Engineer: The target is a pentatricopeptide repeat-containing protein from Cactaceae, possibly a single domain: MITYTMLLHGLCNAGKVNEAMKLWDDTQINGYGKAERIDDAESLFNELVHQKSELNSIVYNSMISAFCRTKNMVKAFQFCDEMRSKGIFPTSLTYSCRIDGLSNIGRVQEAEYLLNAMREVGLMPNVFCYTSLMGGHCKLGEMDEAESIFQEMCSNGVSPNKITYTIMISGICKIGDLGKAAKLLEKMAEDGISPDIVKEWEGDGMA

The starting binder is a nanobody: QVQLVESGGGLVQPGRSLRLSCAASGYSIEFFGMAWYRQAPGKQRELVASITFDGKTNYADSVKGRFTISRDNGKNTVYLQMNSLKPEDTAVYYCNVQDTPYWGQGTQVTVSS

Predicted structure:
Amino acid sequence: MITYTMLLHGLCNAGKVNEAMKLWDDTQINGYGKAERIDDAESLFNELVHQKSELNSIVYNSMISAFCRTKNMVKAFQFCDEMRSKGIFPTSLTYSCRIDGLSNIGRVQEAEYLLNAMREVGLMPNVFCYTSLMGGHCKLGEMDEAESIFQEMCSNGVSPNKITYTIMISGICKIGDLGKAAKLLEKMAEDGISPDIVKEWEGDGMA
Amino acid sequence: QVQLVESGGGLVQPGRSLRLSCAASGYSIEFFGMAWYRQAPGKQRELVASITFDGKTNYADSVKGRFTISRDNGKNTVYLQMNSLKPEDTAVYYCNVQDTPYWGQGTQVTVSS
């Protein structure tokens, strides 16, 4: 909402930084990941930093999440580094963002090591982390590696979702292994995942 | 297998300089912040200097103006130039890939008269 942005800016200009930070924490500003509002959120973040505000992890995580959702890896990683420079430790969101960003640009080795590092620090990778890494391997045509990650997520008790199955089936179909695609489709059905994915797959005219 | 190898430590007289290097292998540091930490005997490991993936630096107050952190992504290496060394700088120095558990084995720096 425009009103919240104007109020936050006014509080910063009046030197009421603590009130501005509480409003940021309590409002829909966390939803500023929408494309039209990310520039407004970044502008407000910069204003809070300029006023020498001690920003908390919620504010940083909001910006990191927004840039991750819009696939702006450079900005997302800049905010991750700034968070660390302020002594704020990484969270599962921080790791997930880095894994996704690295996977999208084909740096799948770094992403895989970071997924393993996540467990070493006591944070459990979720379905998003595994699916992002699998997607990275699929983009590179490395389907054996993607299958290994899929098996790893299942053996660690992380259930594949519709996006996970869609990525794997699409990648397997592109390499022409229809037998594996059929097996994966059976497992998808056994897990109770929606037939809408099956209809979309058939509708794409995949060979 | 990720490896971080520190080098350049040693025994030096107060007021002298050392340059530490940390070479990474098995992991690209290009998109990660890097840091130097130090640990004196019986003390906790403390941050000395950090550098973001895009080159912004941060320093502990005790080393500001004397130490300089830098990176060479082409060599997958981070450096710590340590000038005007004091006995208080005596410690094992470790490098770390920020936001990861990847640490070097450490290099000893001893400053004694």

Where does it sit?

Analyst: On a mostly helical surface, where the target's Phe77, Leu102 and Tyr113 lie among charged residues such as Asp81, Arg84, Arg98 and Arg107. All three binder CDRs make contact. Numbering runs sequentially along each chain, without an antibody scheme. Every structure and outcome here is computed, and no binding has been measured.

Engineer: The first step mutates the binder's Phe31 to Val and Asp99 to Tyr. What do the originals touch?

Analyst: Phe31 lies against target Met73, Phe77, Leu102, Ile105 and Arg107, while Asp99 forms salt bridges with target Arg84 and Arg98. Computed binding falls sharply, leaving no reliable pose. Lost hydrophobic bulk, lost charge or both could be responsible.

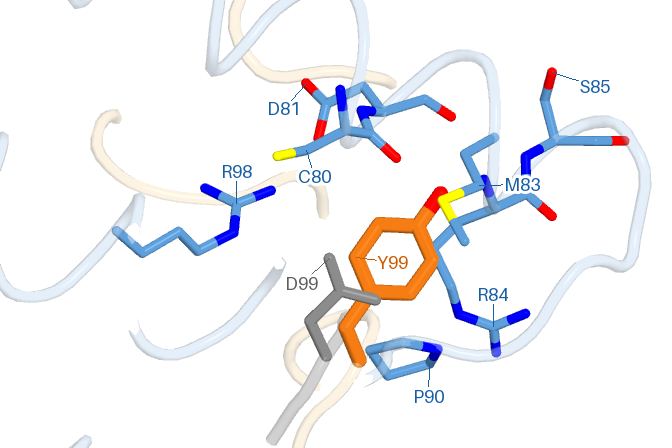
Asp99 to Tyr, overlaid on the parent pose near target Arg84 and Arg98, with the old side chain gray, the new orange and target residues blue. Each close-up shows one of several predicted models, with close polar atoms joined by dashes; the text follows the consensus of the predictions, so the two can differ.

Engineer: What about Tyr27 to Trp, Ser28 to Ile, Gly33 to Ser and Asp99 to Ser?

Analyst: Tyr27 rests on target Glu110 and Tyr113, Ser28 hydrogen-bonds to target Arg107, Gly33 grazes target Asp81, and Asp99 holds its salt bridges. The set is predicted to be strongly deleterious. No dependable placement emerges, perhaps because both arginine-facing positions lose their polar pairing.

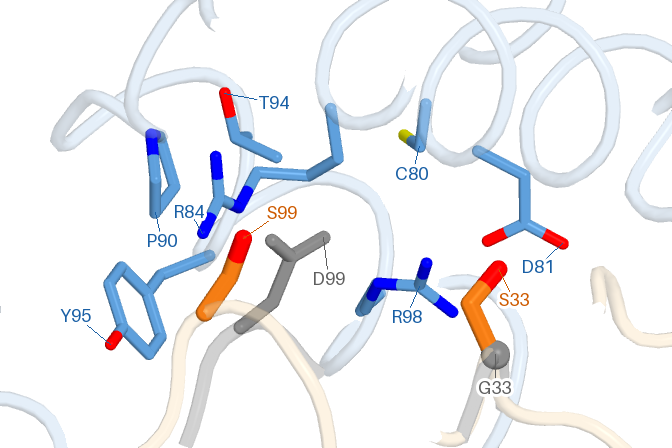
Asp99 to Ser and Gly33 to Ser, overlaid on the parent pose near target Asp81, Arg84 and Arg98.

Engineer: And Phe31 to Tyr with Gly33 to Ala?

Analyst: Phe31 covers the hydrophobic patch around target Phe77, and Gly33 skims target Asp81. The calculation favors the pair, which enters the parent sequence. Tyr31 keeps target Phe77, Leu102 and Ile105, and Ala33 still only brushes Asp81. Binder Thr100 gains target Ala117, while binder Asp99 loses its bridge to target Arg98. The ring seems to preserve the packing and alanine may steady the loop, but their effects are inseparable.

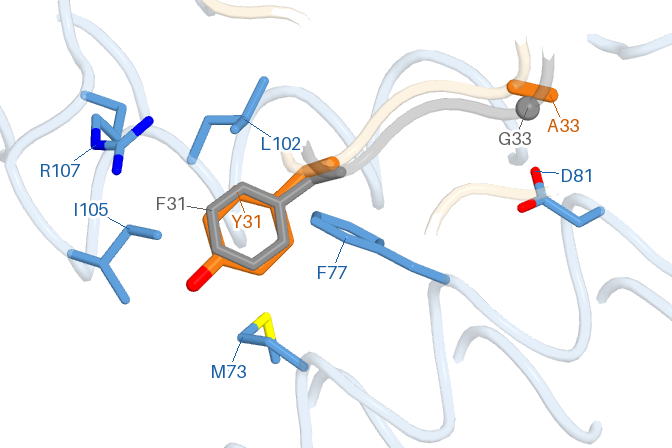
Phe31 to Tyr and Gly33 to Ala, with target Phe77, Asp81, Leu102 and Ile105.

Engineer: How do Gly26 to Gln and Thr100 to Ile fare?

Analyst: Gly26 lightly touches target Gln109 and Tyr113, and Thr100 sits on target Ala117. These mutations are expected to reduce affinity. Gln26 makes little contact and Ile100 adds target Tyr113, but binder Tyr102 loses its hydrogen bond to that residue's backbone and binder Phe32 leaves target Leu102. The rearrangement may cost more than the new packing returns.

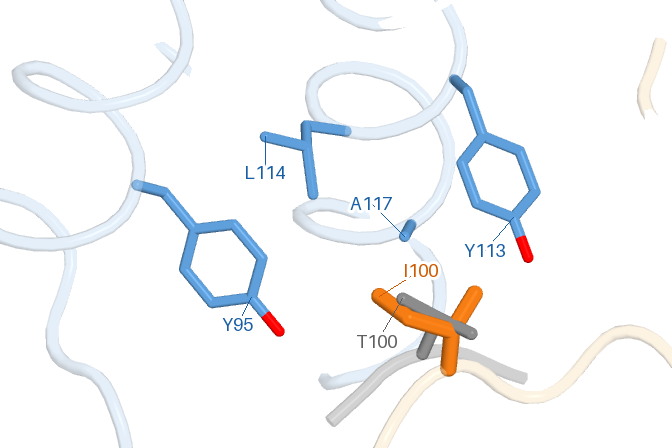
Thr100 to Ile, with target Tyr113, Leu114 and Ala117.

Engineer: Take Phe32 to Ala with Asp54 to Asn.

Analyst: Phe32 contacts target Leu102, Glu110 and Leu114. Asp54 hydrogen-bonds to target Gln78, close to the similarly charged target Asp81. Computed binding drops steeply, and the pose is uncertain. A ring and a charge disappear together, so this step cannot say which matters.

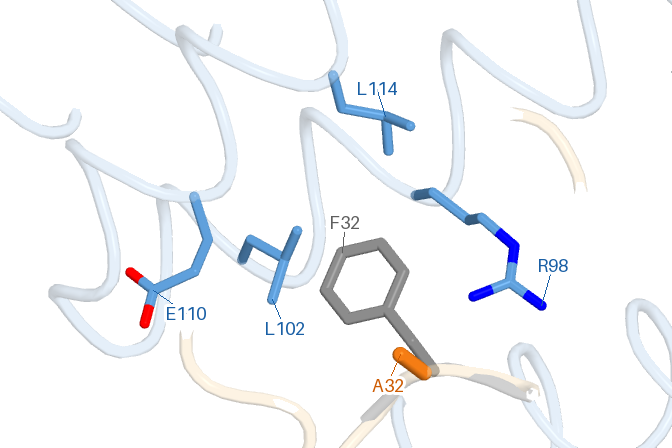
Phe32 to Ala, overlaid on the parent pose near target Leu102, Glu110 and Leu114.

Engineer: What happens with Thr52 to Arg and Tyr102 to Ile?

Analyst: Thr52 rests against target Asp81. Tyr102 contacts target Tyr113 and Ala117, hydrogen-bonding to the former's backbone. The calculation strongly disfavors the pair and settles on no clear pose. Arginine may be too large despite its complementary charge, and isoleucine lacks tyrosine's hydroxyl.

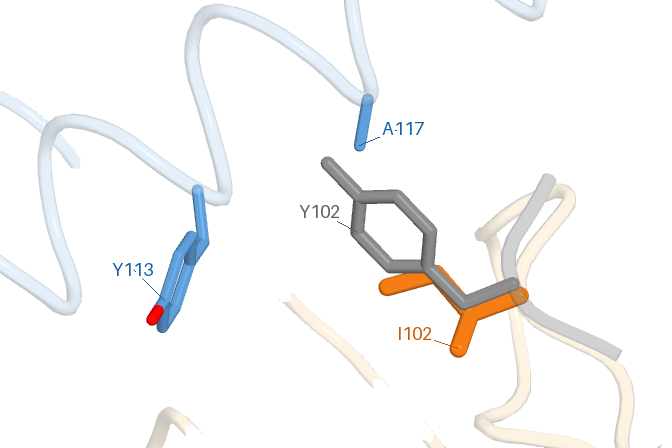
Tyr102 to Ile, with target Tyr113 and Ala117.

Engineer: Consider Gly26 to Tyr, Ser28 to Phe, Asp54 to Glu and Tyr102 to Phe.

Analyst: Gly26 is peripheral, while the other three hydrogen-bond to target Arg107, Gln78 and Tyr113, respectively. A large loss of affinity is expected, with no trustworthy pose. Removing two hydroxyls and lengthening an acid could disrupt those bonds.

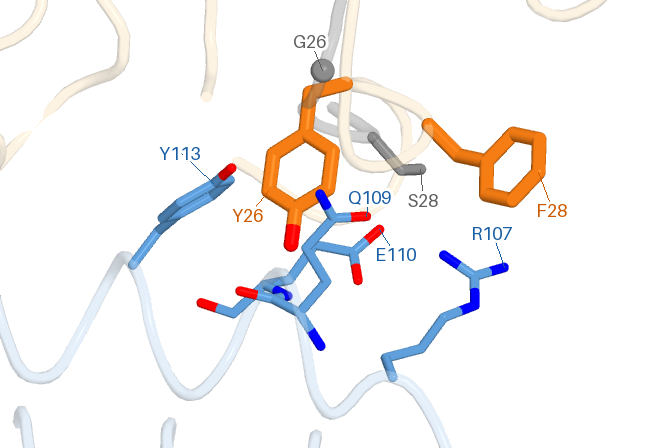
Gly26 to Tyr and Ser28 to Phe, overlaid on the parent pose near target Arg107, Glu110 and Tyr113.

Engineer: And Tyr31 to Asp with Asp99 to Leu?

Analyst: Tyr31 occupies the patch around target Phe77, and Asp99 pairs with target Arg84. This is predicted to be highly deleterious. The binder has no clear placement, plausibly because a charge now faces hydrophobic surface and a hydrophobic side chain faces a charge.

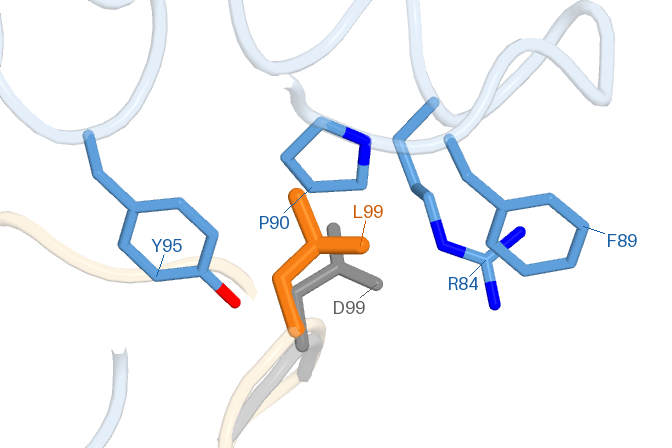
Asp99 to Leu, overlaid on the parent pose near target Arg84, Pro90 and Tyr95.

Engineer: What of Gly26 to Tyr, Met34 to Ala, Gln98 to Trp and Thr100 to Leu?

Analyst: Gly26 skims target Gln109 and Tyr113, Met34 has no lasting contact, Gln98 leans on target Arg84, and Thr100 on target Ala117. Computed binding goes up, and all four join the parent sequence. Trp98 spans target Arg84 and Ser85, Leu100 meets target Leu114, and positions 26 and 34 add no contacts. Binder Asp99 regains its bridge to target Arg98, though binder Tyr102 loses its hydrogen bond. Tryptophan packs well against arginine, which may help, but no mutation is isolated.

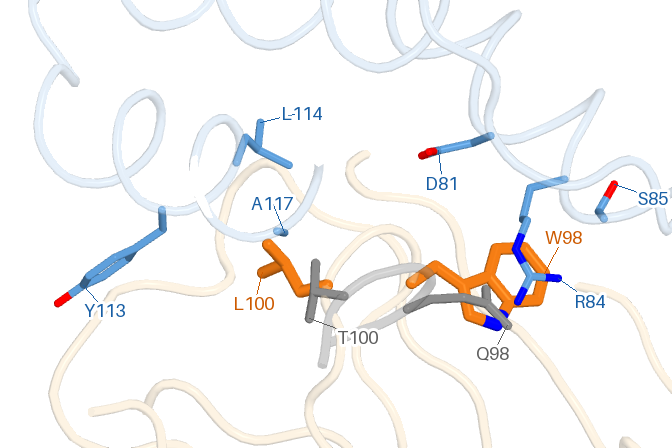
Gln98 to Trp and Thr100 to Leu, with target Arg84, Ser85 and Leu114.

Engineer: Now Tyr27 to Val, Glu30 to Tyr, Phe53 to Leu and Asp99 to Gln?

Analyst: Tyr27 lies on target Tyr113, and Phe53 on target Val74, Phe77 and Gln78. Glu30 and Asp99 pair with target Arg107 and Arg98, respectively. The set is heavily disfavored by the calculation. No firm pose remains, probably reflecting the combined loss of rings and salt bridges.

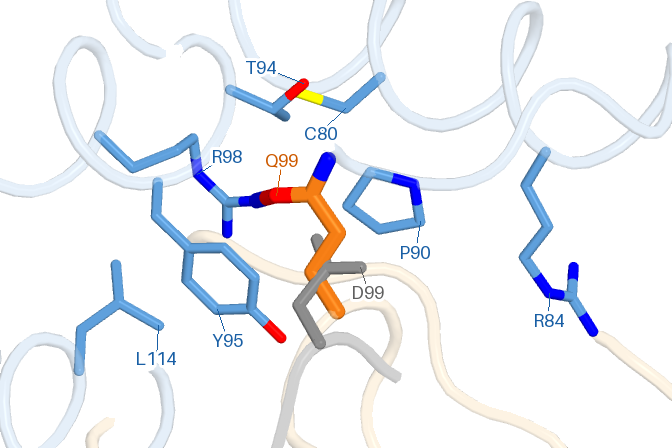
Asp99 to Gln, with target Pro90, Tyr95 and Arg98.

Engineer: How about Tyr26 to Phe, Ser28 to Arg, Asn58 to His and Asp99 to Gln?

Analyst: Tyr26 and Asn58 hardly touch the target, while Ser28 bonds to target Arg107 and Asp99 to target Arg98. Affinity is expected to fall substantially, and the pose is unresolved. Arg28 could repel target Arg107, and glutamine cannot form a salt bridge.

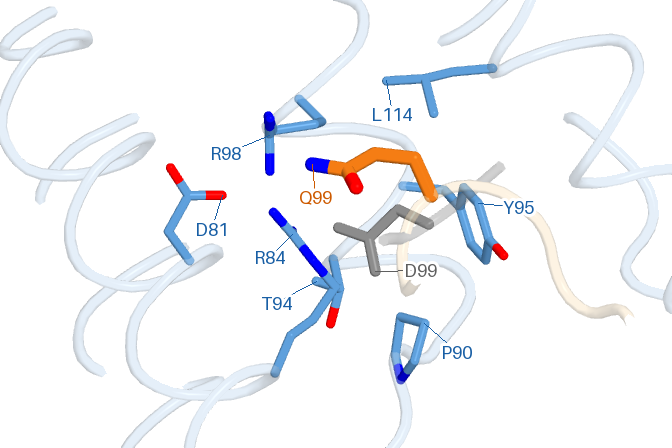
Asp99 to Gln, with target Arg84, Tyr95 and Arg98.

Engineer: What does Lys56 to Ser do alone?

Analyst: Lys56, in CDR2, has no persistent target contact. Its replacement is predicted to be severely deleterious, without a reliable pose. The contacts do not explain this.

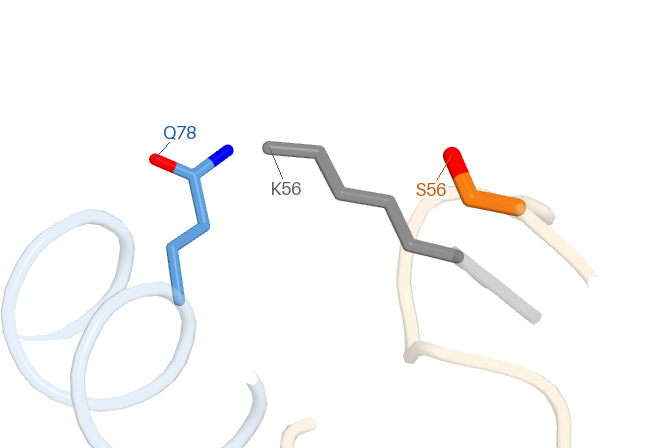
Lys56 to Ser, with target Gln78.

Engineer: And Phe32 to Ala alone?

Analyst: Phe32 now rests on target Glu110 and Leu114. The mutation is predicted to be beneficial and is carried into the parent sequence. Ala32 makes no stable contact, and binder Ala33 loses its packing on target Asp81, but binder Ser28 gains a backbone hydrogen bond to target Glu110. Removing the ring may let CDR1 settle better. The earlier loss may therefore reflect the accompanying Asp54 to Asn, or the different parent sequence.

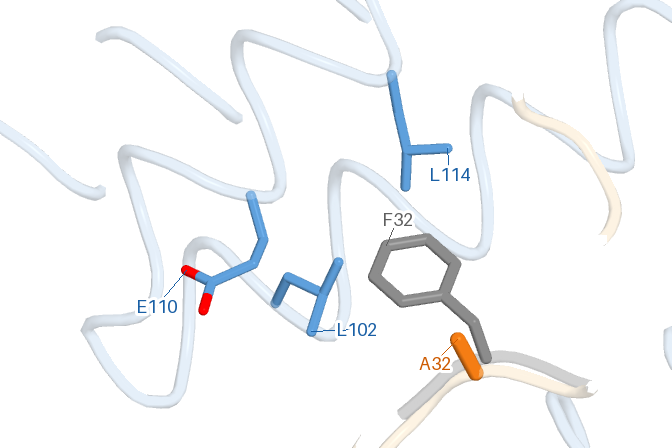
Phe32 to Ala, with target Leu102, Glu110 and Leu114.

Engineer: Take Tyr26 to Ser, Ser28 to Ile, Phe53 to Leu and Asp99 to Glu.

Analyst: Tyr26 grazes target Tyr113, Ser28 bonds to target Arg107 and Glu110, Phe53 covers target Val74 and Phe77, and Asp99 pairs with target Arg98. Computed binding goes down sharply, with no convincing pose. Keeping the charge at 99 is not enough here, possibly because a hydroxyl at 28 and a ring at 53 are lost.

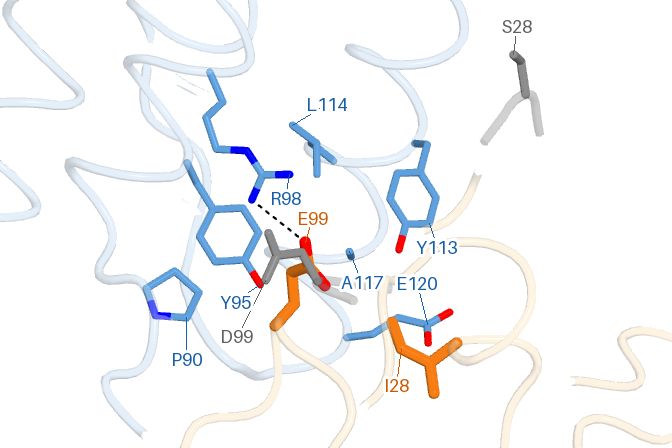
Asp99 to Glu and Ser28 to Ile, with target Tyr95, Arg98 and Tyr113.

Engineer: What about just Asp99 to Met?

Analyst: Asp99 nestles against target Pro90, Tyr95 and Arg98, forming a salt bridge with the last. The calculation disfavors the mutation. Met99 keeps that packing and a backbone hydrogen bond to target Tyr95, and adds target Thr94, but the bridge is gone. Extra packing apparently cannot replace the charge pairing.

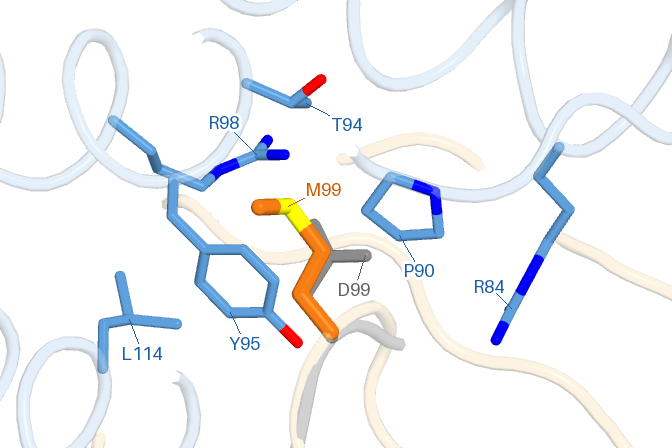
Asp99 to Met, with target Pro90, Thr94, Tyr95 and Arg98.

Engineer: And the binder's Trp98 to Arg?

Analyst: Trp98 lies across target Arg84 and Ser85. The mutation is expected to reduce affinity greatly, and no secure pose results. It likely trades ring packing for repulsion from target Arg84.

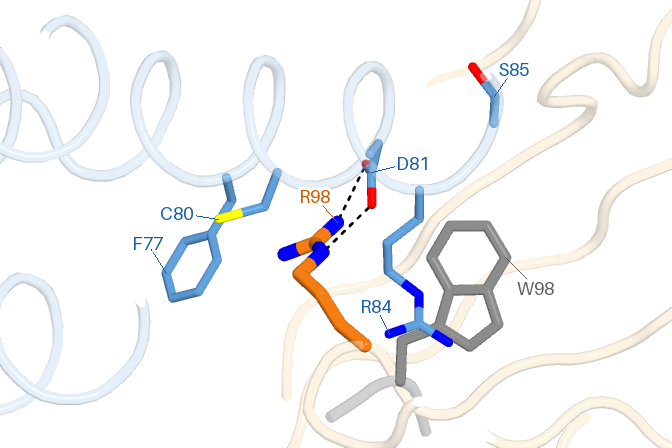
Trp98 to Arg, with target Asp81, Arg84 and Ser85.

Engineer: How does Asp54 to Asn fare alone?

Analyst: Asp54 hydrogen-bonds to target Gln78, near target Asp81. Computed binding drops markedly. Asn54 only brushes Gln78, and binder Ser28 loses its bond to target Glu110. The carboxylate's hydrogen bond seems to outweigh any repulsion from Asp81.

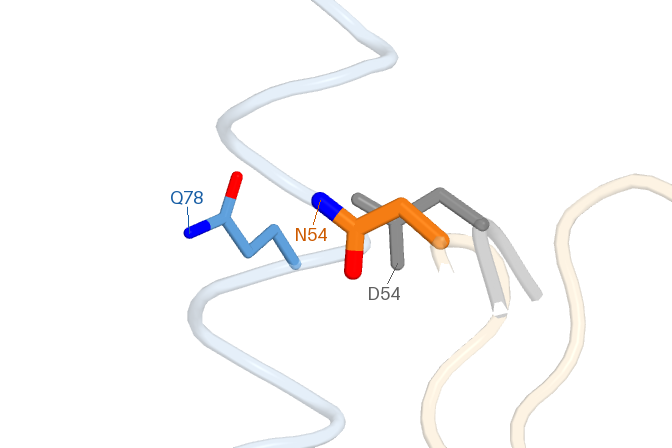
Asp54 to Asn, with target Gln78.

Engineer: What about Tyr26 to Gly, Ala34 to Met, Trp98 to Arg and Leu100 to Val?

Analyst: Trp98 sits on target Arg84 and Ser85, Tyr26 and Leu100 skim the region around target Tyr113, and Ala34 has no lasting contact. The set is predicted to be strongly deleterious, with an uncertain pose. Arginine at binder position 98 could suffice to explain it, given its effect alone.

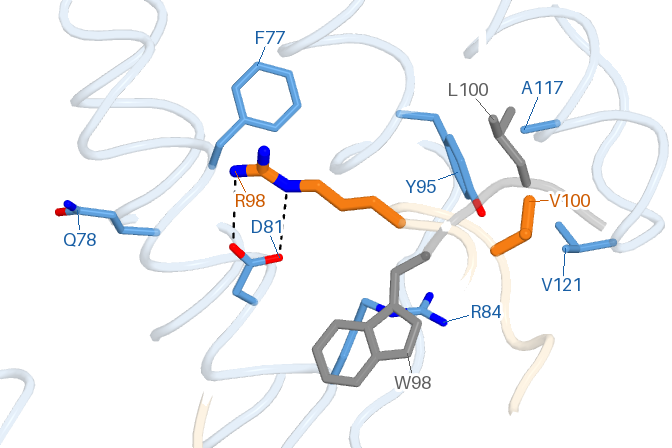
Trp98 to Arg and Leu100 to Val, with target Asp81, Arg84 and Ala117.

Engineer: Which design comes out best?

Analyst: The one carrying Gly26 to Tyr, Phe31 to Tyr, Phe32 to Ala, Gly33 to Ala, Met34 to Ala, Gln98 to Trp and Thr100 to Leu. It is predicted to bind far better than the start, with a confidently modelled interface: QVQLVESGGGLVQPGRSLRLSCAASYYSIEYAAAAWYRQAPGKQRELVASITFDGKTNYADSVKGRFTISRDNGKNTVYLQMNSLKPEDTAVYYCNVWDLPYWGQGTQVTVSS

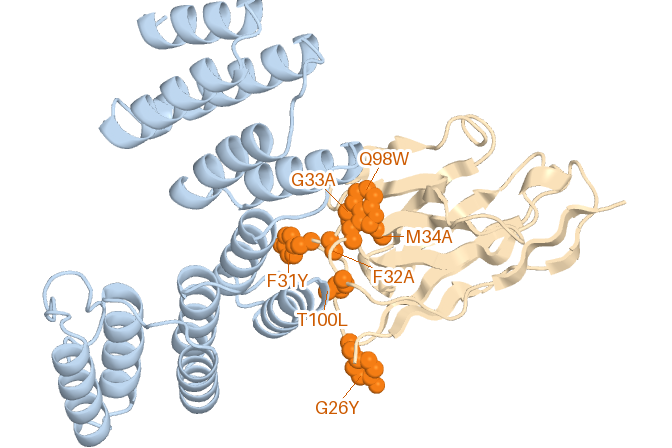
The final complex, with the target pale blue, the binder pale orange and side chains differing from the start as orange spheres.

Engineer: So what does this target want from a binder?

Analyst: The predictions favor aromatic packing surrounded by well-placed polar groups. Binder Tyr31 and Phe53 cover the hydrophobic surface around target Phe77, Trp98 lies on target Arg84, and Tyr27 on target Tyr113. Binder Asp54 hydrogen-bonds to target Gln78, Asp99 pairs with target Arg98, Ser28 and Glu30 engage target Arg107, and Tyr102 bonds to target Glu120.

Single mutations give the clearest guidance for the binder: keep the acids at 54 and 99, prefer alanine to phenylalanine at 32, and avoid arginine at 98. Lys56 is also worth keeping, though the reason is unclear. The other preferences rest on contacts and combined mutations, so they are less certain.